Mutating a minibinder against the flavin reductase HsaB

The target was HsaB, the reductase subunit of a flavin-dependent monooxygenase from Mycobacteriales, and the binder was a helical protein of 75 residues. All structures and binding changes here were computed, and none was measured.

Target sequence: MTNAFSTHVLRDAYGRHPAGVVFVGAFVDGEPCGLTASSFVPVSLEPALVSFCVQKTSKTWPKLASSRSLGISVLSEGHKNAIRTLSAKSGNRFADVTVTTSDQGAVFVNSCGLWLEGEIDQIVDAGDHVIVVVRLTSVTVHDEEASPVIFYRSACRVLAADIDSAG

Starting design: NKKKKKKKEKLLRKLKKVMEKYGVDEEIIEMLLKELKKNADTAEQMIRYIKNMGKFYGFDPKVVAELIKVIEENQ

Here is the predicted structure of the unmutated complex.
């Protein structure tokens, strides 16, 4: 049986699941390199594992996977307009953001509430993607940074204020 | 130096032959060799990359094992 769903139907359906957006980056061949993903999932507390998905056709992943250490940045609402540039393959990928590189070669996007650093633990075959499981080596929480950007119905959104109780 | 560069080039040719023997797609072979040439200088780095990319592209474990053996034998 071939796939009974059109790609458009699945993308629309999947877009109804709200998700954060992460940037996964490393310093490779003398420059920052990375990809964005809306498939980030925390996996395990002990050992500390997180995951994200990568298309098997990715031209960026083979480059990124050459680094031992990967940086994962949870993008903030201030990055809403920068995500298209970060997702492009052009040499201007970092034109709208600034980055920090760790001693181990991980690349992070600045002005994020959360940075995670880690090493590939496992790569799991999953149809037209793989799931990359990363074992964390460092966690940095930036309490003062803006709220995350949310990917929902094919657009980047921001969180609303909390609903007050009746006062 | 010239000796290390020449030794690495010979290693890359051996890795290419193994991948061709097992019918790995030529575009994948070219990309893997490019990244090994540019971004992997030690046997440890090469082996890590081959293990990860073998899983990414779904290589048979025996293909990955043979590639690792070639790297280890050419240290």
């Amino acid at each position: 049986m071939t796939n009974a769903f059109s790609t458009h139907v699945l993308r629309d359906a999947y877009g109804r699941h709200p998700a954060g957006v992460v940037f996964v980056g490393a310093f490779v061949d003398g420059e920052p390199c990375g990809l964005t993903a809306s498939s980030f999932v925390p996996v395990s507390l002990e050992p500390a594992l997180v995951s994200f998905c990568v298309q098997k056709t990715s031209k960026t992943w083979p480059k990124l996977a050459s680094s031992r250490s990967l940086g994962i940045s949870v993008l903030s609402e201030g990055h809403k307009n920068a995500i298209r540039t970060l997702s492009a393959k052009s040499g201007n990928r970092f034109a709208d953001v600034t980055v920090t590189t760790s001693d181990q070669g991980a690349v992070f996007v600045n002005s994020c509430g959360l940075w995670l650093e880690g090493e590939i633990d496992q790569i799991v075959d999953a149809g037209d993607h793989v799931i990359v499981v990363v074992r964390l080596t460092s966690v940095t929480v930036h309490d003062e940074e803006a709220s995350p950007v949310i990917f929902y119905r094919s657009a980047c959104r921001v969180l609303a204020a909390d609903i007050d109780s009746a006062g | 130096n010239k000796k290390k560069k020449k030794k690495k080039e010979k290693l890359l040719r051996k890795l290419k032959k193994v991948m061709e023997k097992y019918g790995v797609d030529e575009e994948i072979i070219e990309m893997l060799l490019k990244e090994l040439k540019k971004n992997a200088d030690t046997a440890e780095q090469m082996i890590r990359y081959i293990k990860n990319m073998g899983k990414f592209y779904g290589f048979d474990p025996k293909v990955v094992a043979e590639l690792i053996k070639v790297i280890e034998e050419n240290q």

The starting design met the target with its second and third helices. On helix 3, F56 lay against target V54, K56, W61 and V130, while M53 touched target W61 and P62. Binder Y49 rested on target P62, A65 and S66 and hydrogen-bonded to the proline's backbone. Binder N52 and K55 both reached target I123. Around this largely nonpolar center, binder E27, K38 and E44 formed salt bridges with target K59, D29 and R68, respectively.

Each step mutated the best binder so far, called the template, and was judged against it.

1. With E27K and F56W, predicted binding fell sharply. Binder E27 had paired with target K59, and F56 had sat beside target W61, but the variant could not be placed reliably. Lysine may have repelled target K59, or tryptophan may have been too bulky for the phenylalanine's site. The starting design remained the template.

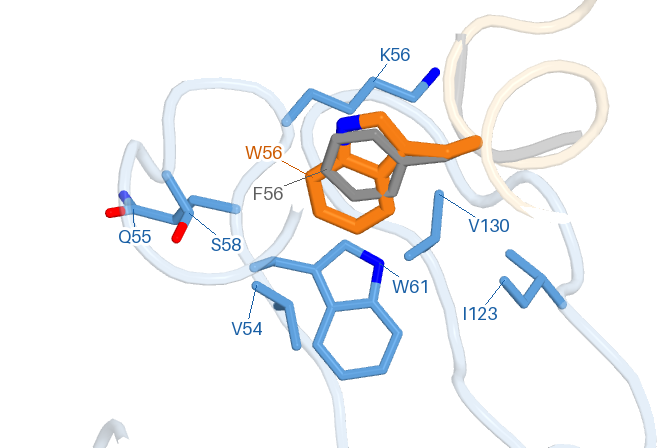
F56W near target V54, K56, W61 and V130, with the old side chain in gray, the new one in orange and target residues in blue. Throughout, dashed lines are the polar contacts of just the one model drawn; the discussion ignores those that don't recur across predictions.

2. Introducing M31D, Y49F and N52D greatly lowered predicted affinity. No dependable binding position emerged. Binder M31 had touched target P62, and N52 target I120 and I123, so both aspartates brought charge toward nonpolar surfaces, where shedding water is costly. Phenylalanine also lacked the hydroxyl that tyrosine could offer the backbone of target P62. Any of these could have contributed, and none was kept.

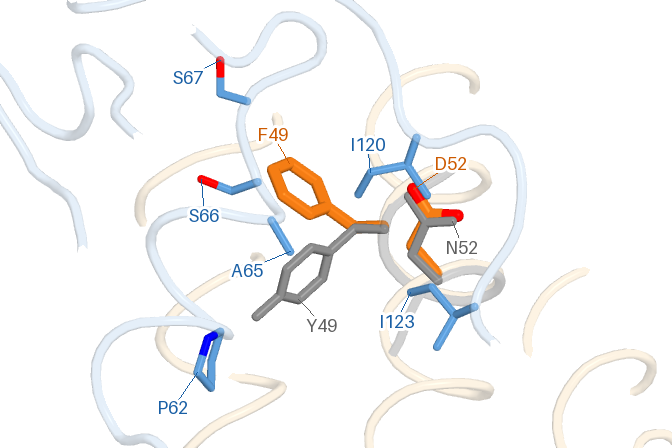
Y49F and N52D, overlaid on the template's pose, near target P62, A65, S66, I120 and I123.

3. K38Y and N39K were assessed together, and the computed verdict was a large loss. Binder K38 had formed a salt bridge with target D29, and N39 had hydrogen-bonded to that residue's backbone. Disturbing both links may have loosened this edge, although the variant's placement was too uncertain to tell. The template stood.

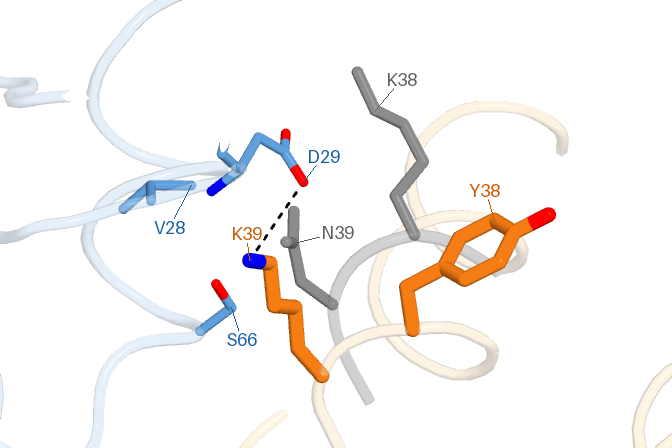
K38Y and N39K beside target V28, D29 and S66.

4. K38N, A40L and Q45R left the binder with tighter predicted binding. Neither A40 nor Q45 had held a consistent contact. Now L40, in the loop, leaned on target S66, while R45, on helix 3, hydrogen-bonded to that serine's backbone and lay against target R68 despite their shared charge. Binder E35 also gained a hydrogen bond to target S66, though it sat near the similarly charged target D29. The new contacts seemingly outweighed the salt bridges lost at binder positions 38 and 44, but no single mutation could be credited. This variant became the template.

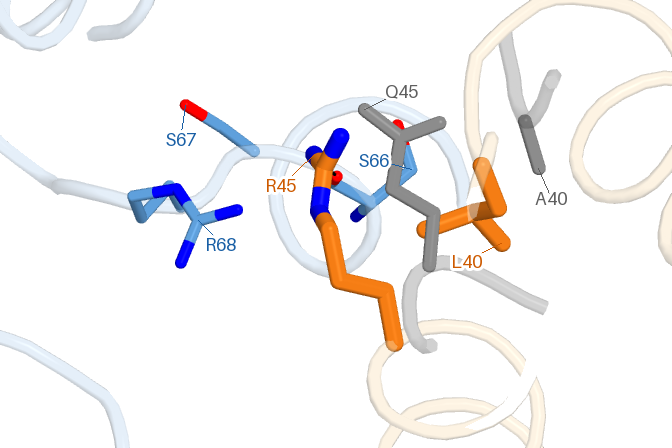
A40L and Q45R near target S66, S67 and R68.

5. The next change, N52H with K55V, was predicted to stabilize binding. In the template, N52 touched only target I123, whereas H52 reached I120 too. Binder V55 kept the lysine's contact with target I123 and added D125, while binder F56 traded target V54 for P62. A flat ring and a compact branched side chain plausibly covered the isoleucines of this target strand better. Both mutations were carried forward.

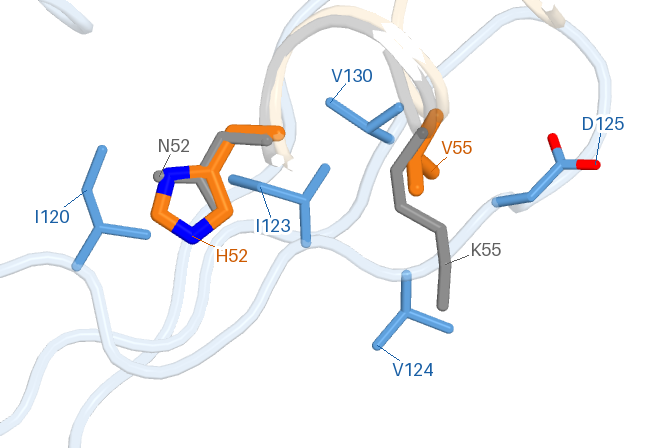
N52H and K55V against target I120, I123 and D125.

6. When M31E, E35A and Y49W were made, modelled binding went down. Binder E31 only grazed target P62, and A35 gave up the glutamate's contact with target K63 and its hydrogen bond to S66. Binder W49 still covered target A65 and S66 but lost the bond to the P62 backbone. A new hydrogen bond from binder N39 to target S66 apparently could not make up for this, and the variant was dropped.

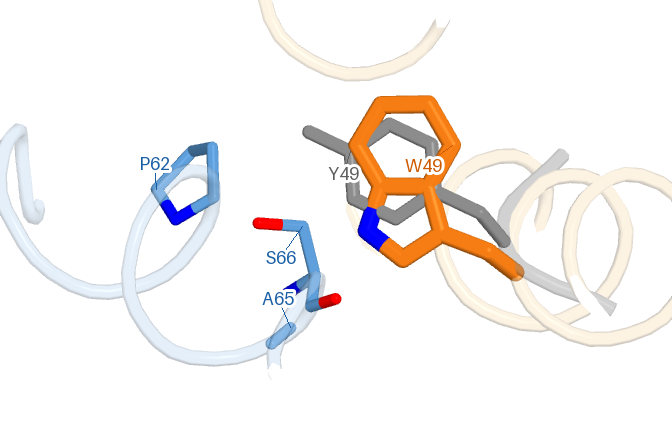
Y49W beside target P62, A65 and S66.

7. Introducing D41L and V55A reduced the expected affinity. Binder D41 had only brushed target R68, and L41 found no lasting partner. Binder A55 retained target I123 but lost D125, and F56 shifted from target P62 back to V54. Alanine's thinner coverage of the strand seemed the likelier cause, though it was not tested alone. The template was unchanged.

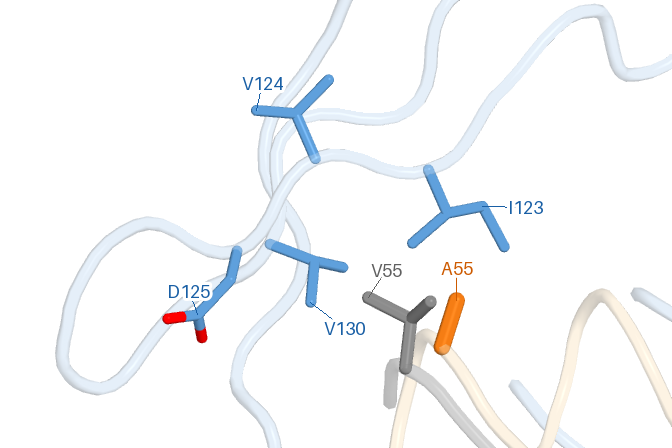
V55A near target I123, V124, D125 and V130.

8. For E27N and M31Q, the computed verdict was neutral. Binder N27 lost the salt bridge to target K59, while Q31 rested on target P62 as methionine had. The bridge may have been worth little, as is common where water competes for charges, and glutamine was similar enough in length to stand in. Neither mutation was adopted.

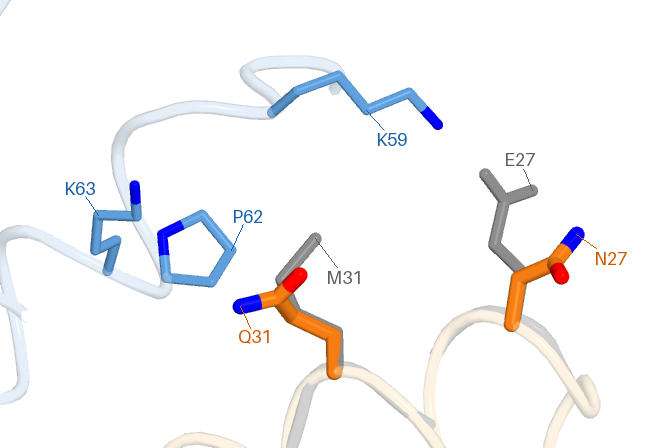
E27N and M31Q near target K59, P62 and K63.

9. E35R and D41L were predicted to leave the binder holding about as tightly. Binder R35 turned a like-charge pairing with target D29 into a salt bridge and added contact with P62, but lost the hydrogen bond to S66. These effects may have cancelled. Binder L41 again stayed clear of the target, and its apparent harmlessness here pointed further toward V55A in step 7. The template was retained.

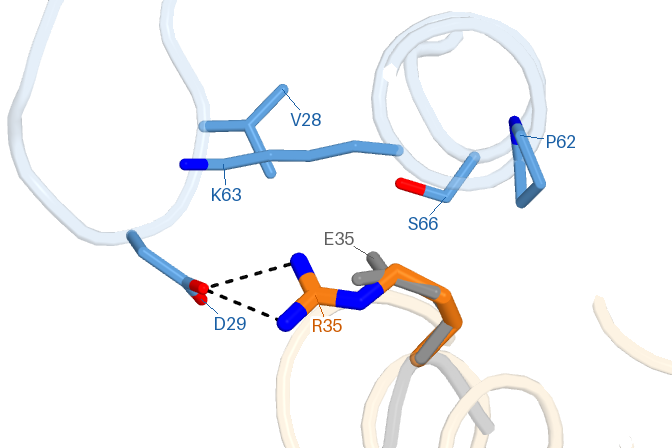
E35R among target D29, P62, K63 and S66.

10. The pair M31I and N39L was neutral for modelled binding. Binder I31 preserved the contact with target P62. Binder L39 lost the asparagine's hydrogen bond to target D29 and only skimmed S66, from which binder L40 also withdrew. These loop contacts therefore looked dispensable, and the template stayed in place.

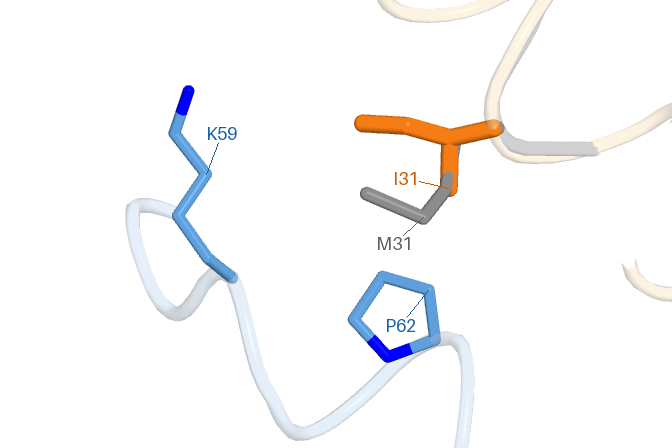
M31I beside target K59 and P62.

11. With M31L, R45Q and H52S, predicted binding declined. Binder L31 no longer held target P62, Q45 lost the hydrogen bond to the target S66 backbone, and the small S52 scarcely reached target I123, where histidine had covered both isoleucines. Three parts of the interface thinned at once, so the blame could not be divided. The mutations were discarded.

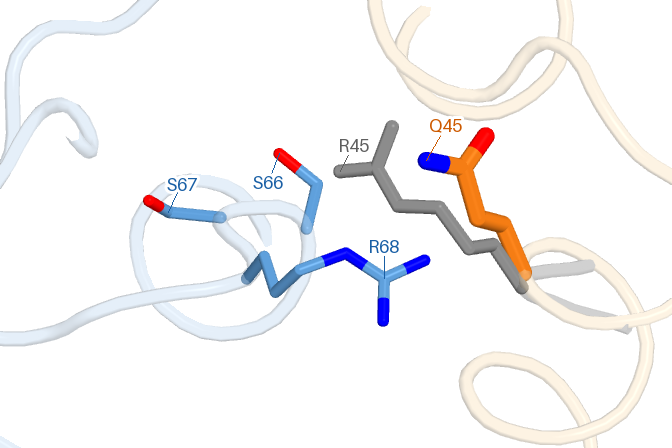
R45Q near target S66, S67 and R68.

12. Introducing N39D and R48L kept computed affinity about level. Binder D39 hydrogen-bonded to the backbone of target D29, the asparagine's former partner, but brought two negative charges together. Binder L48 lost the arginine's hydrogen bond to the target I120 backbone. A new bond from binder N38 to target D29 may have offset these costs. The template did not change.

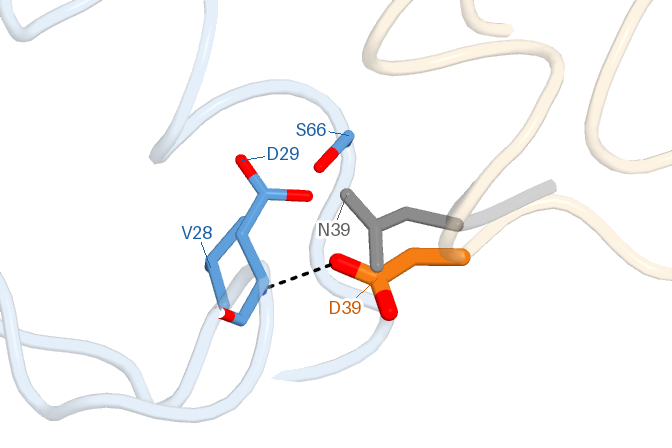
N39D near target V28, D29 and S66.

13. M31E, L40P and H52D were assessed next, and the predicted verdict was a loss. Binder E31 still touched target P62, but P40 lost the leucine's contact with target S66, and D52 kept target I123 while losing I120. As in step 2, acidic side chains faced nonpolar surfaces, a plausible penalty, and proline may also have constrained the loop. The variant was set aside.

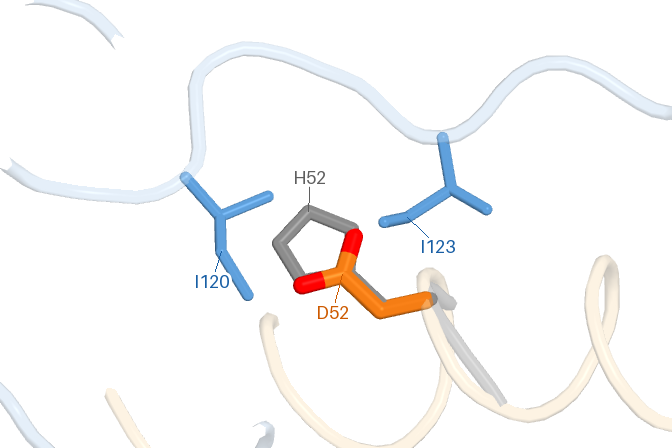
H52D against target I120 and I123.

14. R48D and Y49G left the binder with far weaker predicted binding. Neither new residue engaged the target, so the backbone hydrogen bonds to target I120 and P62 vanished, along with the tyrosine's coverage of A65 and S66. Binder E35 also lost target K63. Since R48 had been replaceable in step 12, removing the tyrosine was the likelier cause, although aspartate's charge or glycine's tendency to weaken helices could have contributed. The template was kept.

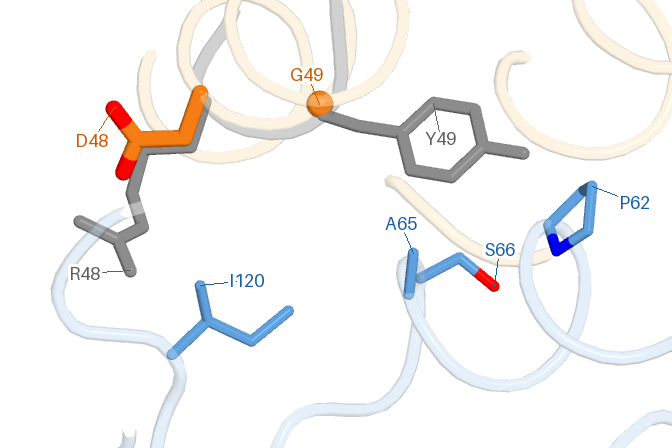
R48D and Y49G near target P62, A65, S66 and I120.

15. The combination of M53K and F56V was computed to be strongly destabilizing for binding. Binder M53 had touched target P62, and F56 had nestled among target Q55, K56, W61, P62 and V130. The variant had no trustworthy pose. Adding a charge while shrinking the aromatic side chain probably undermined the nonpolar center, and neither mutation was retained.

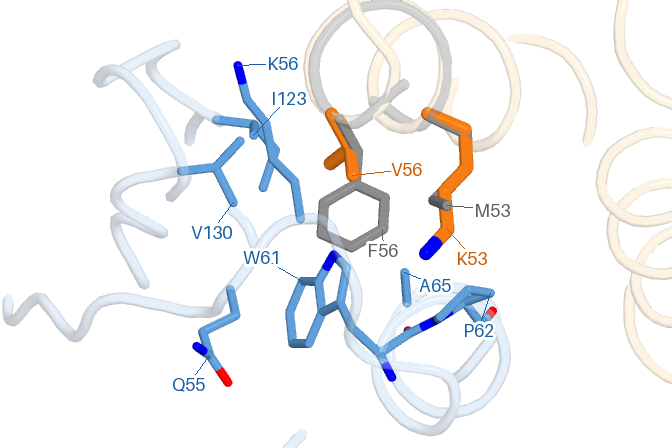
M53K and F56V, overlaid on the template's pose, near target K56, W61, P62 and V130.

16. When E35I, N38Y and R48Q were made, expected binding stayed roughly put. Binder I35 kept target K63 and exchanged S66 for P62, while Y38 and Q48 made no persistent contacts. Removing the negative charge near target D29 may have balanced the lost hydrogen bonds to target S66 and I120. The template remained as it was.

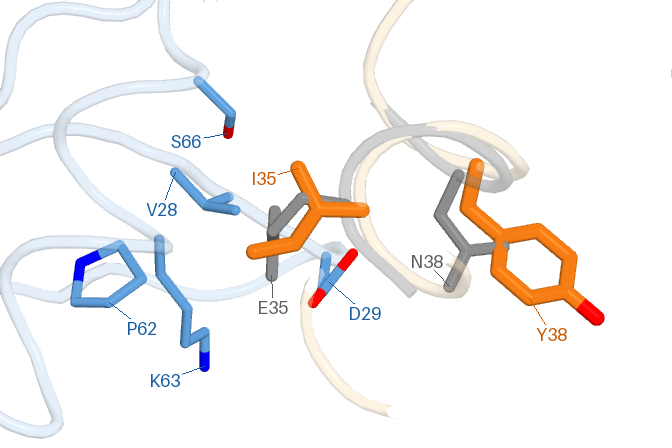
E35I and N38Y near target D29, P62, K63 and S66.

The best design was the template from step 5, carrying K38N, A40L, Q45R, N52H and K55V. Its predicted binding was far better than that of the start, and its interface was modelled with confidence.

Final design: NKKKKKKKEKLLRKLKKVMEKYGVDEEIIEMLLKELKNNLDTAERMIRYIKHMGVFYGFDPKVVAELIKVIEENQ

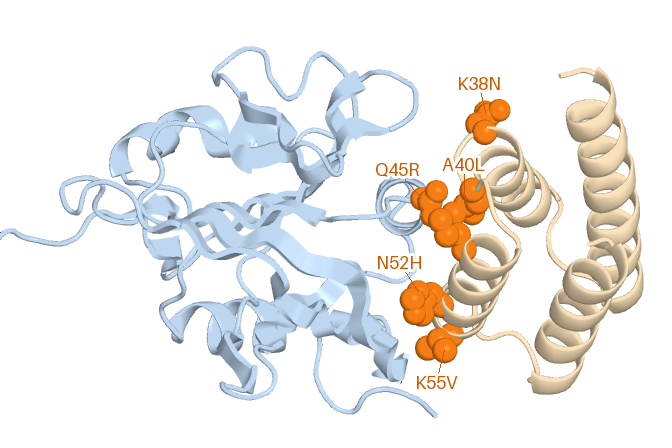
The final complex, with the target in pale blue, the binder in pale orange and the side chains that differ from the start as orange spheres.

The predictions favored an interface carried by binder helix 3: phenylalanine at 56 against target W61 and V130, methionine at 53 against target P62, and tyrosine at 49 to cover target A65 and S66 while bonding to the P62 backbone. They also favored histidine at 52 with valine at 55 over the target's isoleucine-bearing strand, and arginine at 45 reaching the target S66 backbone. Because mutations came in groups, each preference remained an inference.

Binder positions 27, 31, 35, 38, 39 and 48 each accepted some substitutions, and salt bridges at the rim appeared to matter less than close packing in the center. The variants that fared worse suggested avoiding acidic residues at binder positions 31 and 52, lysine at 53, very small side chains at 52 and 55, and replacement of Y49 or F56, even by another aromatic residue.